# Nanobody design against the KH domain of Streptococcus pneumoniae RNA-binding protein KhpB

Target: EQVATEVMAYVQTIIDDMDVEATLSNDYNRRSINLQIDTNEPGRIIGYHGKVLKALQLLAQNYLYNRYSRTFYVTINV

Starting nanobody binder, numbered sequentially along its chain: QVQLVESGGGLVQAGGSLRLSCGASGTSFKVVLMGWYRQASGKQRELVASIIFSGYTKYADSVKGRFTISRDNAKNTVYLQMNSLKPEDTAVYYCKAIYPERGRLYHYWGQGTQVTVSS

The predicted pose of the binder on its target:
């Protein structure tokens, strides 16, 4: 619960830095965390050939790895 | 309902310092992200600095090295120490707070506080 909220807050900081208005929500099951990004500008989060979303996914996973090692996995959807 | 109260704005000479404060009240939930935005006259609102409850921070390039964001999690209060102020820092500064409810983030804004830097 707290871990899901923490990574969700981290991703929100990145989205805010991109100047994109978005609402985030999560669900989780044990070690799997799913983040949902709701925005009127999904193309800005996805990027060309999905490159922005892939980078966001990697940043979120690396955040979890650095703080909790290999314990948790995150998937980001738009 | 969540309310944000900013303080610490004012008029200061270039090179001076100000410290902004923002307290969040009206919530029993932990505020997970707090930050400062600013809007100069005729410009879009821009992110200045943000901090999450774990201590991770972000800064706009234009303020890096001069501004420091910090928070007191027990008081749901965020601070922005602004040093080496320049006339281009003149703007209305807005506090932002984000808290989770049932796995969803909710965003709240303060009313703003004016910072004016004279040359």
């Amino acid at each position: 619960e707290q871990v899901a909220t923490e990574v969700m807050a981290y991703v929100q900081t990145i989205i805010d830095d991109m100047d994109v208005e978005a609402t985030l929500s999560n669900d989780y099951n044990r070690r799997s965390i799913n983040l949902q990004i709701d925005t009127n500008e999904p193309g800005r989060i996805i990027g060309y050939h999905g490159k922005v979303l892939k980078a966001l996914q990697l940043l979120a996973q690396n955040y979890l790895y650095n703080r909790y090692s290999r314990t948790f996995y995150v998937t980001i959807n738009v | 309902q969540v309310q944000l109260v900013e303080s610490g704005g004012g008029l200061v000479q270039a090179g001076g310092s100000l410290r902004l404060s923002c307290g969040a009240s009206g919530t029993s939930f932990k505020v997970v992200l707090m930050g400062w935005y600013r809007q100069a006259s005729g410009k879009q609102r821009e992110l200045v600095a943000s901090i999450i409850f774990s201590g991770y921070t972000k800064y706009a390039d234009s303020v890096k090295g001069r501004f420091t964001i910090s928070r007191d999690n027990a008081k749901n209060t965020v601070y922005l120490q602004m040093n080496s102020l320049k006339p281009e820092d003149t703007a209305v500064y807005y506090c932002k707070a984000i808290y989770p409810e049932r796995g969803r983030l909710y965003h709240y804004w303060g009313q703003g506080t004016q910072v004016t830097v004279s040359s």

All structures and binding effects here are model predictions, not experimental findings.

## Mutant 1

Q: The binder's CDR2 Tyr56 rests against target Tyr10. Does swapping tyrosine 56 to tryptophan improve predicted recognition of the target?

A: No, predicted recognition worsens, and the starting design remains the incumbent. The mutant cannot be placed reliably on the target. The larger ring may fit poorly beside that helix.

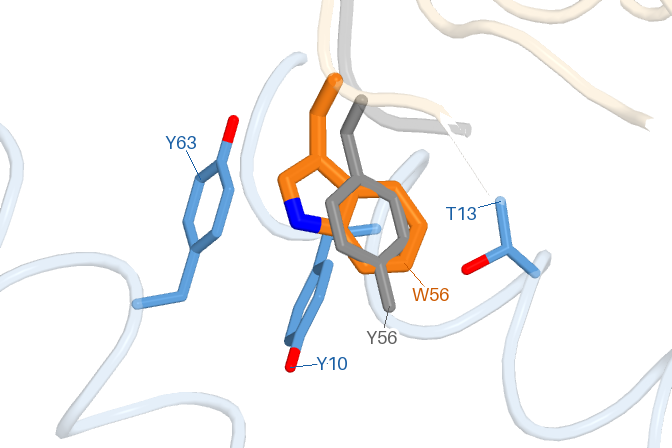
Binder tyrosine 56 (gray, old) to tryptophan (orange, new), with target Tyr10, Thr13 and Tyr63 (blue). These views use one predicted model apiece and draw its polar contacts as dashes; the description keeps to bonds found in a majority of the models.

## Mutant 2

Q: In CDR3, the binder's Gly103 hydrogen-bonds through its backbone to target Asn26. Is binding predicted to be better with glycine 103 to arginine?

A: Yes, better, and this mutant becomes the incumbent. Arg103 keeps the backbone pairing, lies against target Asn26 and Tyr28, and forms a salt bridge with Asp27. Binder His107 also gains a hydrogen bond to target Thr23. Arginine probably helps by reaching an acidic strand residue that glycine leaves unused.

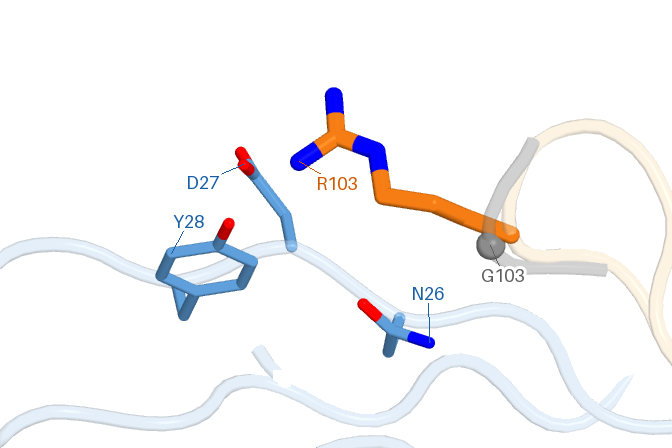
Glycine 103 to arginine, with target Asn26, Asp27 and Tyr28.

## Mutant 3

Q: The binder's CDR1 Val32 grazes target Thr5 and Ala9, while its Tyr56 meets target Tyr10. Do valine 32 to alanine and tyrosine 56 to aspartate weaken the predicted interaction?

A: Yes, greatly, so the incumbent stays. No dependable binding arrangement emerges. Both swaps remove nonpolar surface, and aspartate adds negative charge near an acidic helix, but their effects cannot be separated.

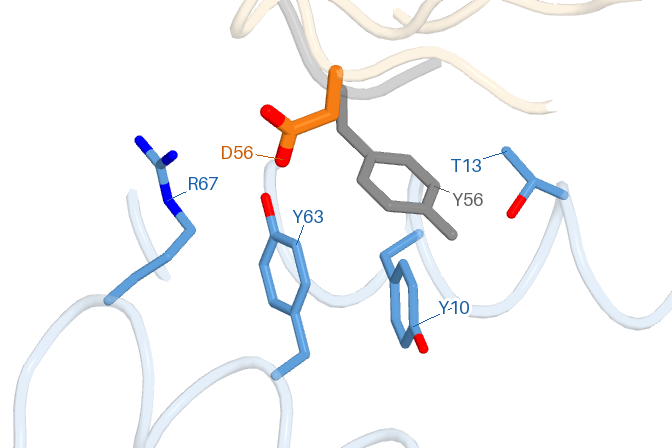
Tyrosine 56 to aspartate, overlaid on the earlier design's pose, with target Tyr10, Thr13, Tyr63 and Arg67.

## Mutant 4

Q: The binder's CDR2 Phe53 covers target Gln2, Thr5 and Glu6. Does phenylalanine 53 to tyrosine improve predicted recognition?

A: No, it worsens, and the swap is dropped. Tyr53 makes no consistent contact, and binder Ser54 stops nestling against target Glu6. The added hydroxyl may keep the ring from settling on the helix.

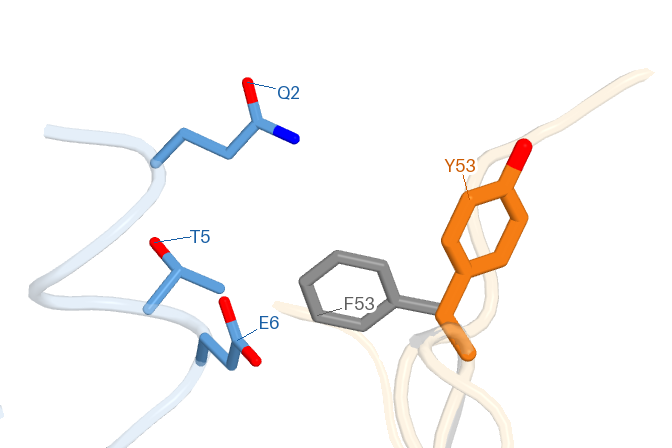
Phenylalanine 53 to tyrosine, with target Gln2, Thr5 and Glu6.

## Mutant 5

Q: The binder's CDR3 Pro100 only brushes target Thr5. Is binding predicted to be better with proline 100 to tyrosine?

A: Yes, far better, making this the incumbent. Tyr100 sits against target Thr5 and Met8 and hydrogen-bonds to Glu1 and Asn26. Its length and polar tip probably let it span the space between the target's first helix and the neighboring strand.

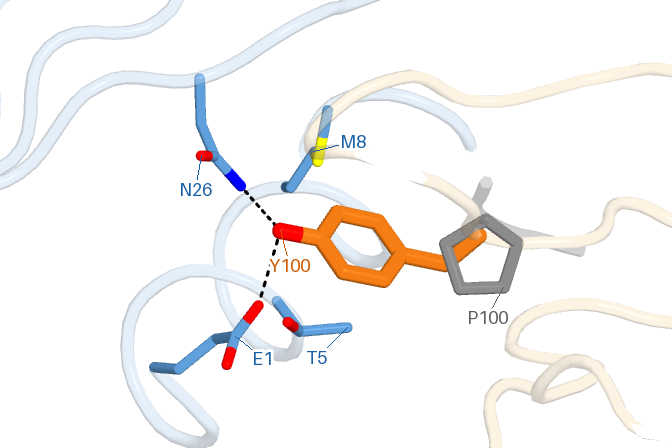
Proline 100 to tyrosine, with target Glu1, Thr5, Met8 and Asn26.

## Mutant 6

Q: Binder Phe53 touches target Thr5 and Glu6, and binder Arg103 engages target Asn26, Asp27 and Tyr28. Do phenylalanine 53 to alanine and arginine 103 to methionine weaken the predicted interaction?

A: Yes, they weaken it, and neither is kept. Ala53 loses touch with the target, while Met103 holds Asn26 but gives up Tyr28 and the Asp27 salt bridge. Binder Ser54 loses its hydrogen bond to target Glu6, though binder Lys58 now reaches target Ile14. The missing ring, the missing charge or both could be responsible.

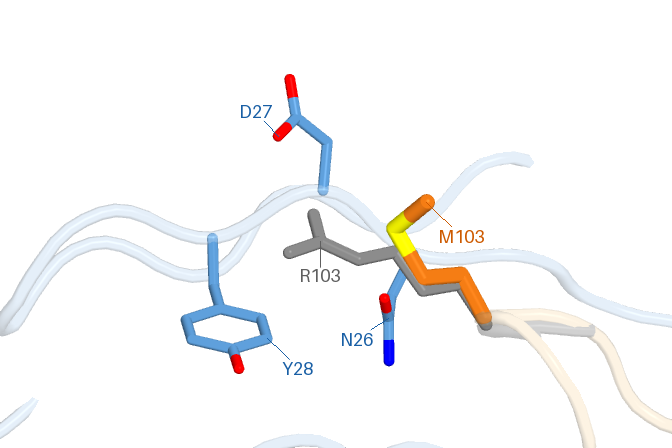
Arginine 103 to methionine, with target Asn26, Asp27 and Tyr28.

## Mutant 7

Q: The binder's CDR1 Leu33 lies against target Gln12 and Thr13, and its Tyr56 against target Tyr10. Do leucine 33 to isoleucine and tyrosine 56 to tryptophan improve predicted recognition?

A: No, it worsens sharply, and the incumbent stands. Ile33 adds target Ala9 to its contacts and Trp56 still meets Tyr10, but binder Ile52 loses Tyr10. These small shifts hardly explain the drop, though mutant 1 makes tryptophan the likelier cause.

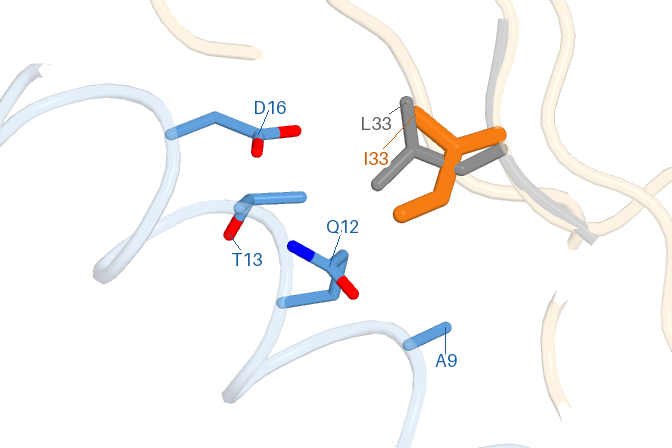
Leucine 33 to isoleucine, with target Ala9, Gln12, Thr13 and Asp16.

## Mutant 8

Q: The binder's CDR2 Lys58 touches target Thr13 and forms a salt bridge with Asp17; its CDR3 Tyr99 has no lasting contact. Is binding predicted to be better with lysine 58 to arginine and tyrosine 99 to leucine?

A: Yes, better, and both swaps enter the incumbent. Arg58 keeps the same partners and Leu99 stays off the target, so the contacts do not explain the gain. Arginine's broad charged group might suit Asp17, or leucine might favor the loop's shape; neither is tested alone.

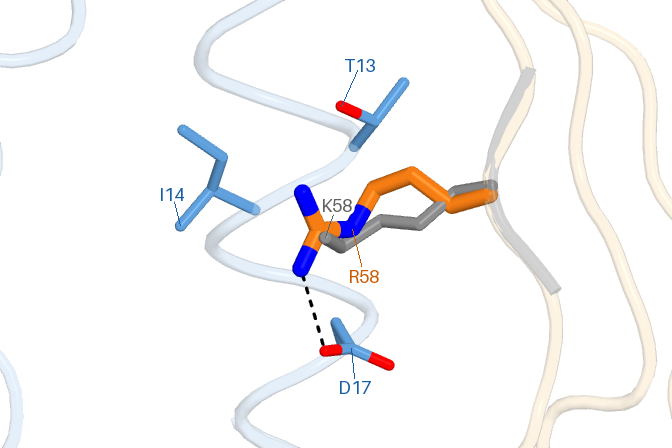
Lysine 58 to arginine, with target Thr13, Ile14 and Asp17.

## Mutant 9

Q: The binder's CDR2 Ser54 hydrogen-bonds to target Glu6 and Tyr63. Its CDR3 Leu105 nestles among target Met8, Gln12 and Leu24, with backbone hydrogen bonds to Thr23 and Leu24. Do serine 54 to lysine and leucine 105 to proline weaken the predicted interaction?

A: Yes, severely, and both are discarded. The model finds no convincing complex. Proline lacks an amide hydrogen and could disrupt pairing with the target strand, although lysine may contribute too.

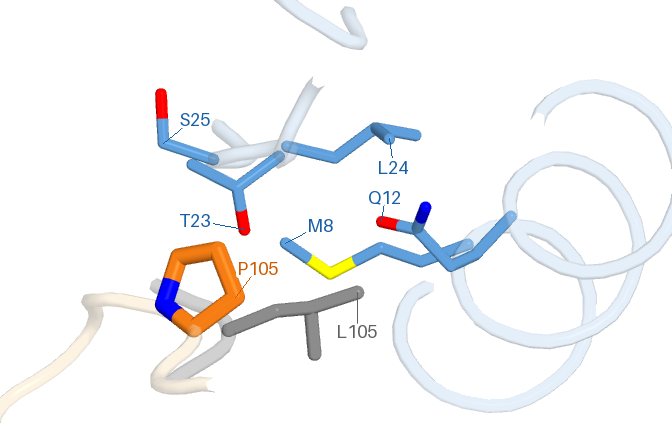
Leucine 105 to proline, overlaid on the earlier design's pose, with target Met8, Gln12, Thr23 and Leu24.

## Mutant 10

Q: Binder Leu33 contacts target Gln12 and Thr13. Does leucine 33 to isoleucine, on its own, improve predicted recognition?

A: No, recognition is essentially unaffected, and leucine stays. Ile33 again adds target Ala9 while binder Ile52 loses target Tyr10, perhaps an even trade. This points further toward tryptophan, alone or in combination, as the trouble in mutant 7.

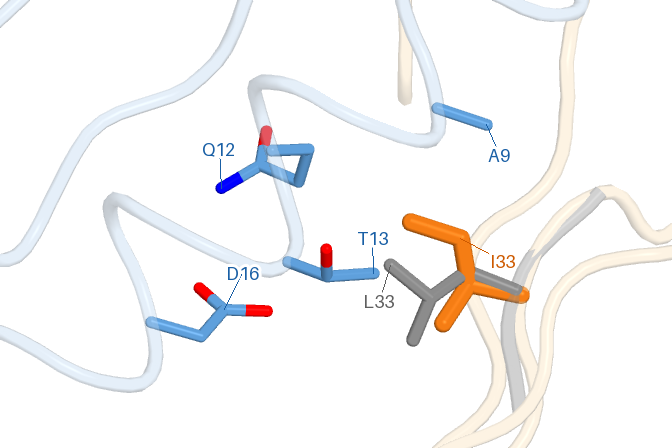
Leucine 33 to isoleucine, with target Ala9, Gln12, Thr13 and Asp16.

## Mutant 11

Q: Binder Tyr100 hydrogen-bonds to target Glu1 and Asn26 and covers Thr5 and Met8; CDR3 Tyr106 has no regular partner. Is binding predicted to be better with tyrosine 100 to histidine and tyrosine 106 to tryptophan?

A: No, worse, so the incumbent remains. His100 keeps target Thr5 and Met8 but hydrogen-bonds to Thr5 instead of Glu1 and Asn26, while Trp106 skims Thr23. Histidine's shorter reach may matter, but the bulkier tryptophan could equally be responsible.

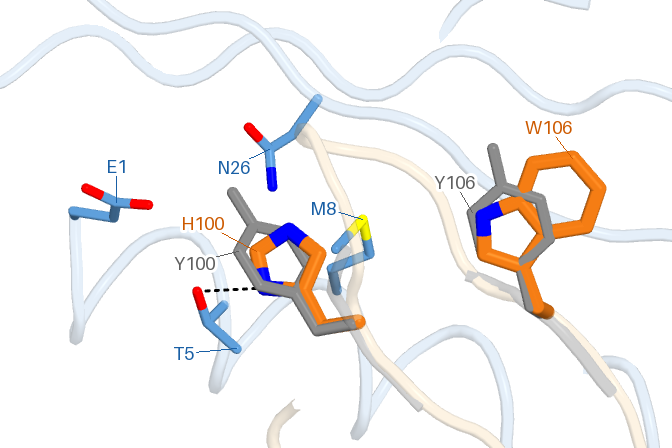
Tyrosine 100 to histidine and tyrosine 106 to tryptophan, with target Glu1, Thr5, Met8 and Asn26.

## Mutant 12

Q: Binder Ser54 hydrogen-bonds to target Glu6 and Tyr63, and CDR3 His107 to target Gln12 and Thr23. Do serine 54 to aspartate and histidine 107 to tyrosine weaken the predicted interaction?

A: Yes, greatly, and neither is kept. The binder's position becomes uncertain. Aspartate could repel target Glu6, and tyrosine could be too long for histidine's place; this pair does not distinguish them.

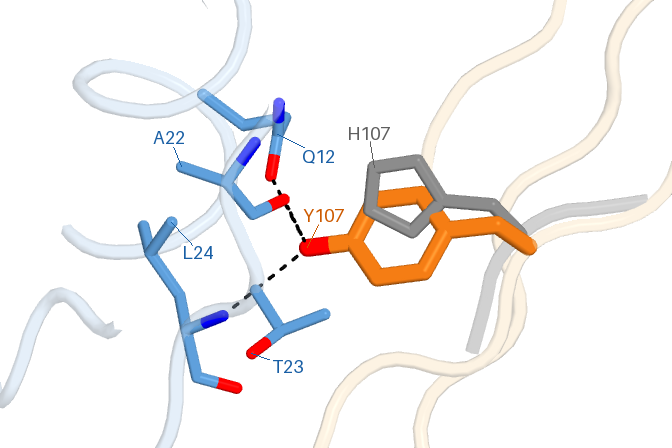
Histidine 107 to tyrosine, with target Gln12, Ala22, Thr23 and Leu24.

## Mutant 13

Q: Binder Val32 touches target Ala9, and CDR3 Ile98 touches target Gln12. Do valine 32 to proline and isoleucine 98 to threonine improve predicted recognition?

A: No, it is about the same, and the incumbent holds. Pro32 meets target Thr5 instead, Thr98 disengages, and binder Tyr56 loses target Tyr63. Binder His107 trades its usual hydrogen bonds for one to the target's Ala22 backbone and leans on Gln12. These rearrangements may offset one another.

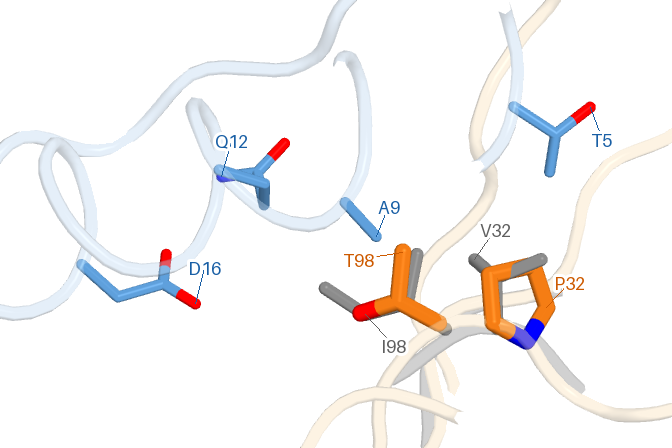
Valine 32 to proline and isoleucine 98 to threonine, with target Thr5, Ala9, Gln12 and Asp16.

## Mutant 14

Q: Binder Arg103 engages target Asn26 and Asp27, while binder Leu105 fits among target Met8, Gln12 and Leu24. Is binding predicted to be better with arginine 103 to tyrosine and leucine 105 to phenylalanine?

A: No, worse, and both are dropped. The backbone hydrogen bonds survive, but Tyr103 gains target Tyr28 at the expense of the Asp27 salt bridge. Phe105 trades side-chain contact with target Leu24 for Ala9, which binder Val32 loses. Lost charge pairing, as in mutant 6, or crowding by phenylalanine could explain this.

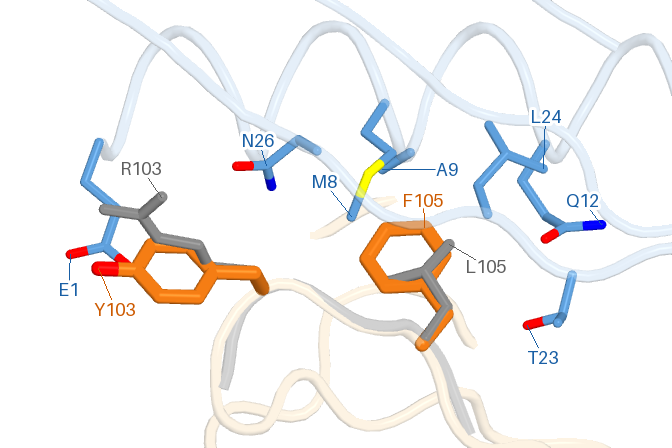
Leucine 105 to phenylalanine and arginine 103 to tyrosine, with target Met8, Ala9, Gln12, Leu24 and Asn26.

## Mutant 15

Q: Binder Ser54 hydrogen-bonds to target Glu6 and Tyr63. Does serine 54 to alanine weaken the predicted interaction?

A: No, it is essentially unaffected, and serine stays. Ala54 still touches target Glu6 without either hydrogen bond, and binder Ile52 loses target Tyr10. Serine's bonds apparently add little, perhaps because water serves those partners equally well.

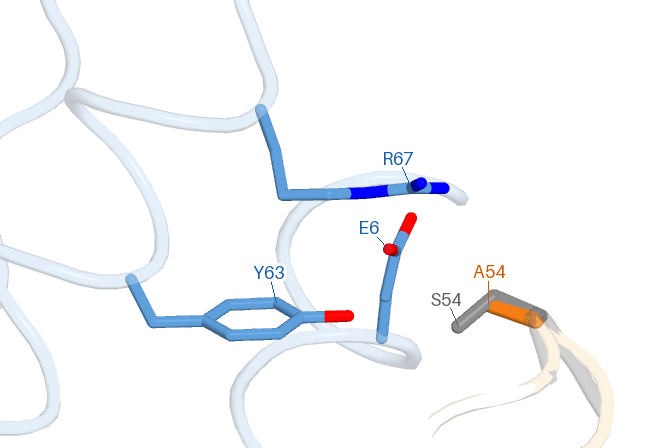
Serine 54 to alanine, with target Glu6, Tyr63 and Arg67.

## Mutant 16

Q: The binder's CDR2 Ile52 rests against target Ala9 and Tyr10. Does isoleucine 52 to valine improve predicted recognition?

A: No, it worsens, so isoleucine remains. Val52 keeps target Ala9 but not Tyr10, and binder His107 gains some contact with target Gln12. The shorter side chain may leave a gap. Mutants 10 and 15 lose the Tyr10 contact without penalty, however, so that loss alone is not the explanation.

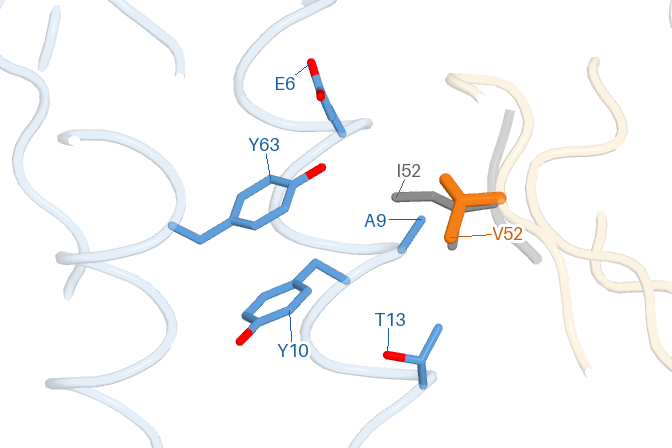
Isoleucine 52 to valine, with target Ala9, Tyr10, Thr13 and Tyr63.

## Mutant 17

Q: Binder Ser54 engages target Glu6 and Tyr63, and binder Tyr100 spans target Glu1, Thr5, Met8 and Asn26. Is binding predicted to be better with serine 54 to arginine and tyrosine 100 to aspartate?

A: No, about the same, and neither is adopted. Arg54 forms a salt bridge with target Glu6 and a backbone hydrogen bond to Arg67, though it approaches that residue's positive charge. Asp100 only hydrogen-bonds to target Thr5, and binder Ile52 loses target Tyr10. A gain at 54 may balance a loss at 100, but neither swap is isolated.

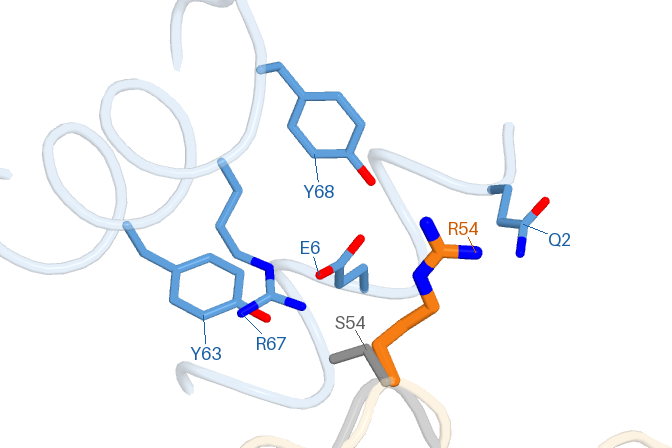
Serine 54 to arginine, with target Glu6, Tyr63 and Arg67.

## Mutant 18

Q: Binder Val32 touches target Ala9; CDR3 Arg104 lies along target Ser25 and forms a salt bridge with Asp38. Do valine 32 to tryptophan and arginine 104 to glutamine weaken the predicted interaction?

A: Yes, greatly, and the incumbent stands. Trp32 covers target Gln2, Thr5 and Glu6, while binder Phe53 loses Thr5 and Glu6 and Ser54 loses its Glu6 hydrogen bond. Gln104 keeps target Ser25 but not the salt bridge. Displacement of CDR2, lost charge or both probably outweigh a new hydrogen bond from binder Tyr37 to target Asp16.

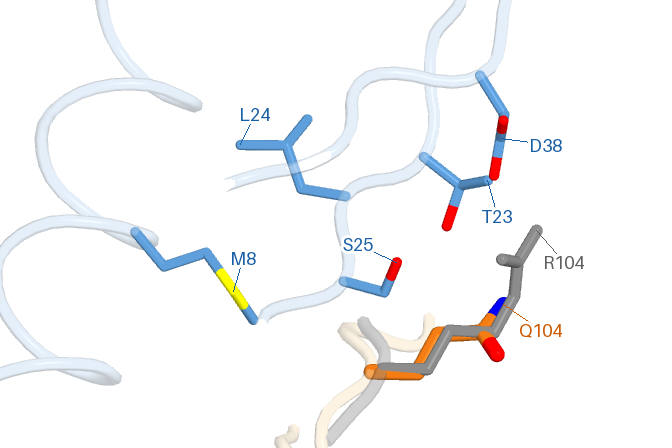
Arginine 104 to glutamine, with target Thr23, Ser25 and Asp38.

## Mutant 19

Q: Binder His107 hydrogen-bonds to target Gln12 and Thr23. Does histidine 107 to threonine improve predicted recognition?

A: No, it worsens, and histidine stays. Thr107 makes no lasting contact. Binder Arg104 now touches target Thr23, but Leu105 loses its backbone hydrogen bond to that residue. Threonine is probably too short to link helix and strand.

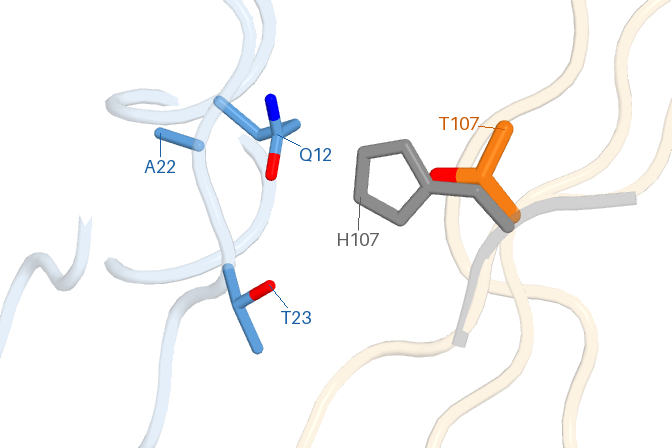
Histidine 107 to threonine, with target Gln12, Ala22 and Thr23.

## What the predictions favor

The best design is mutant 8, with a confidently modelled interface and far better predicted binding than the start. It carries lysine 58 to arginine, tyrosine 99 to leucine, proline 100 to tyrosine and glycine 103 to arginine.

Final binder: QVQLVESGGGLVQAGGSLRLSCGASGTSFKVVLMGWYRQASGKQRELVASIIFSGYTRYADSVKGRFTISRDNAKNTVYLQMNSLKPEDTAVYYCKAILYERRRLYHYWGQGTQVTVSS

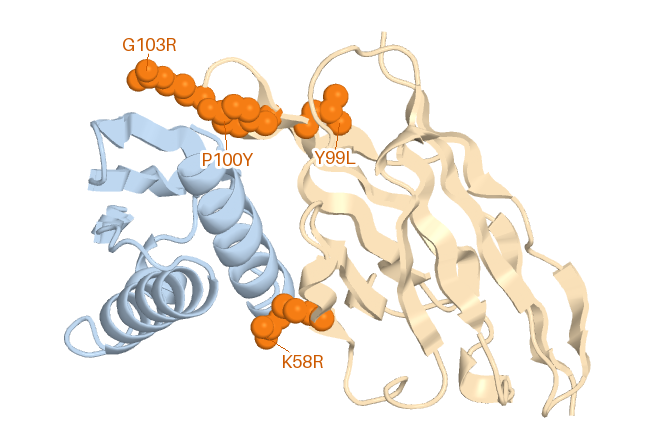
The final complex, with the target pale blue, the binder pale orange and side chains that differ from the start as orange spheres.

The predictions favor a binder that covers the target's first helix and pairs with the adjacent strand. On the strand, the backbone at binder positions 103 and 105 bonds to target Asn26 and Leu24. Leucine suits the nonpolar patch at 105, while Tyr100 and His107 link strand to helix. Along the helix, the preferred binder residues are isoleucine at 52, phenylalanine at 53, tyrosine at 56, leucine or isoleucine at 33, and a compact side chain at 32. Position 54 accepts serine or alanine.

Positive charges complement the target's aspartates: binder Arg58 meets Asp17, Lys96 meets Asp16, Arg103 meets Asp27 and Arg104 meets Asp38. Only Arg103 is supported by a single swap.

The predictions argue against tryptophan at 56, tyrosine at 53, valine at 52 and threonine at 107. On the less certain evidence of paired swaps, they also disfavor proline or phenylalanine at 105, tryptophan at 32, aspartate at 54 or 56, and removing the charge at 103 or 104.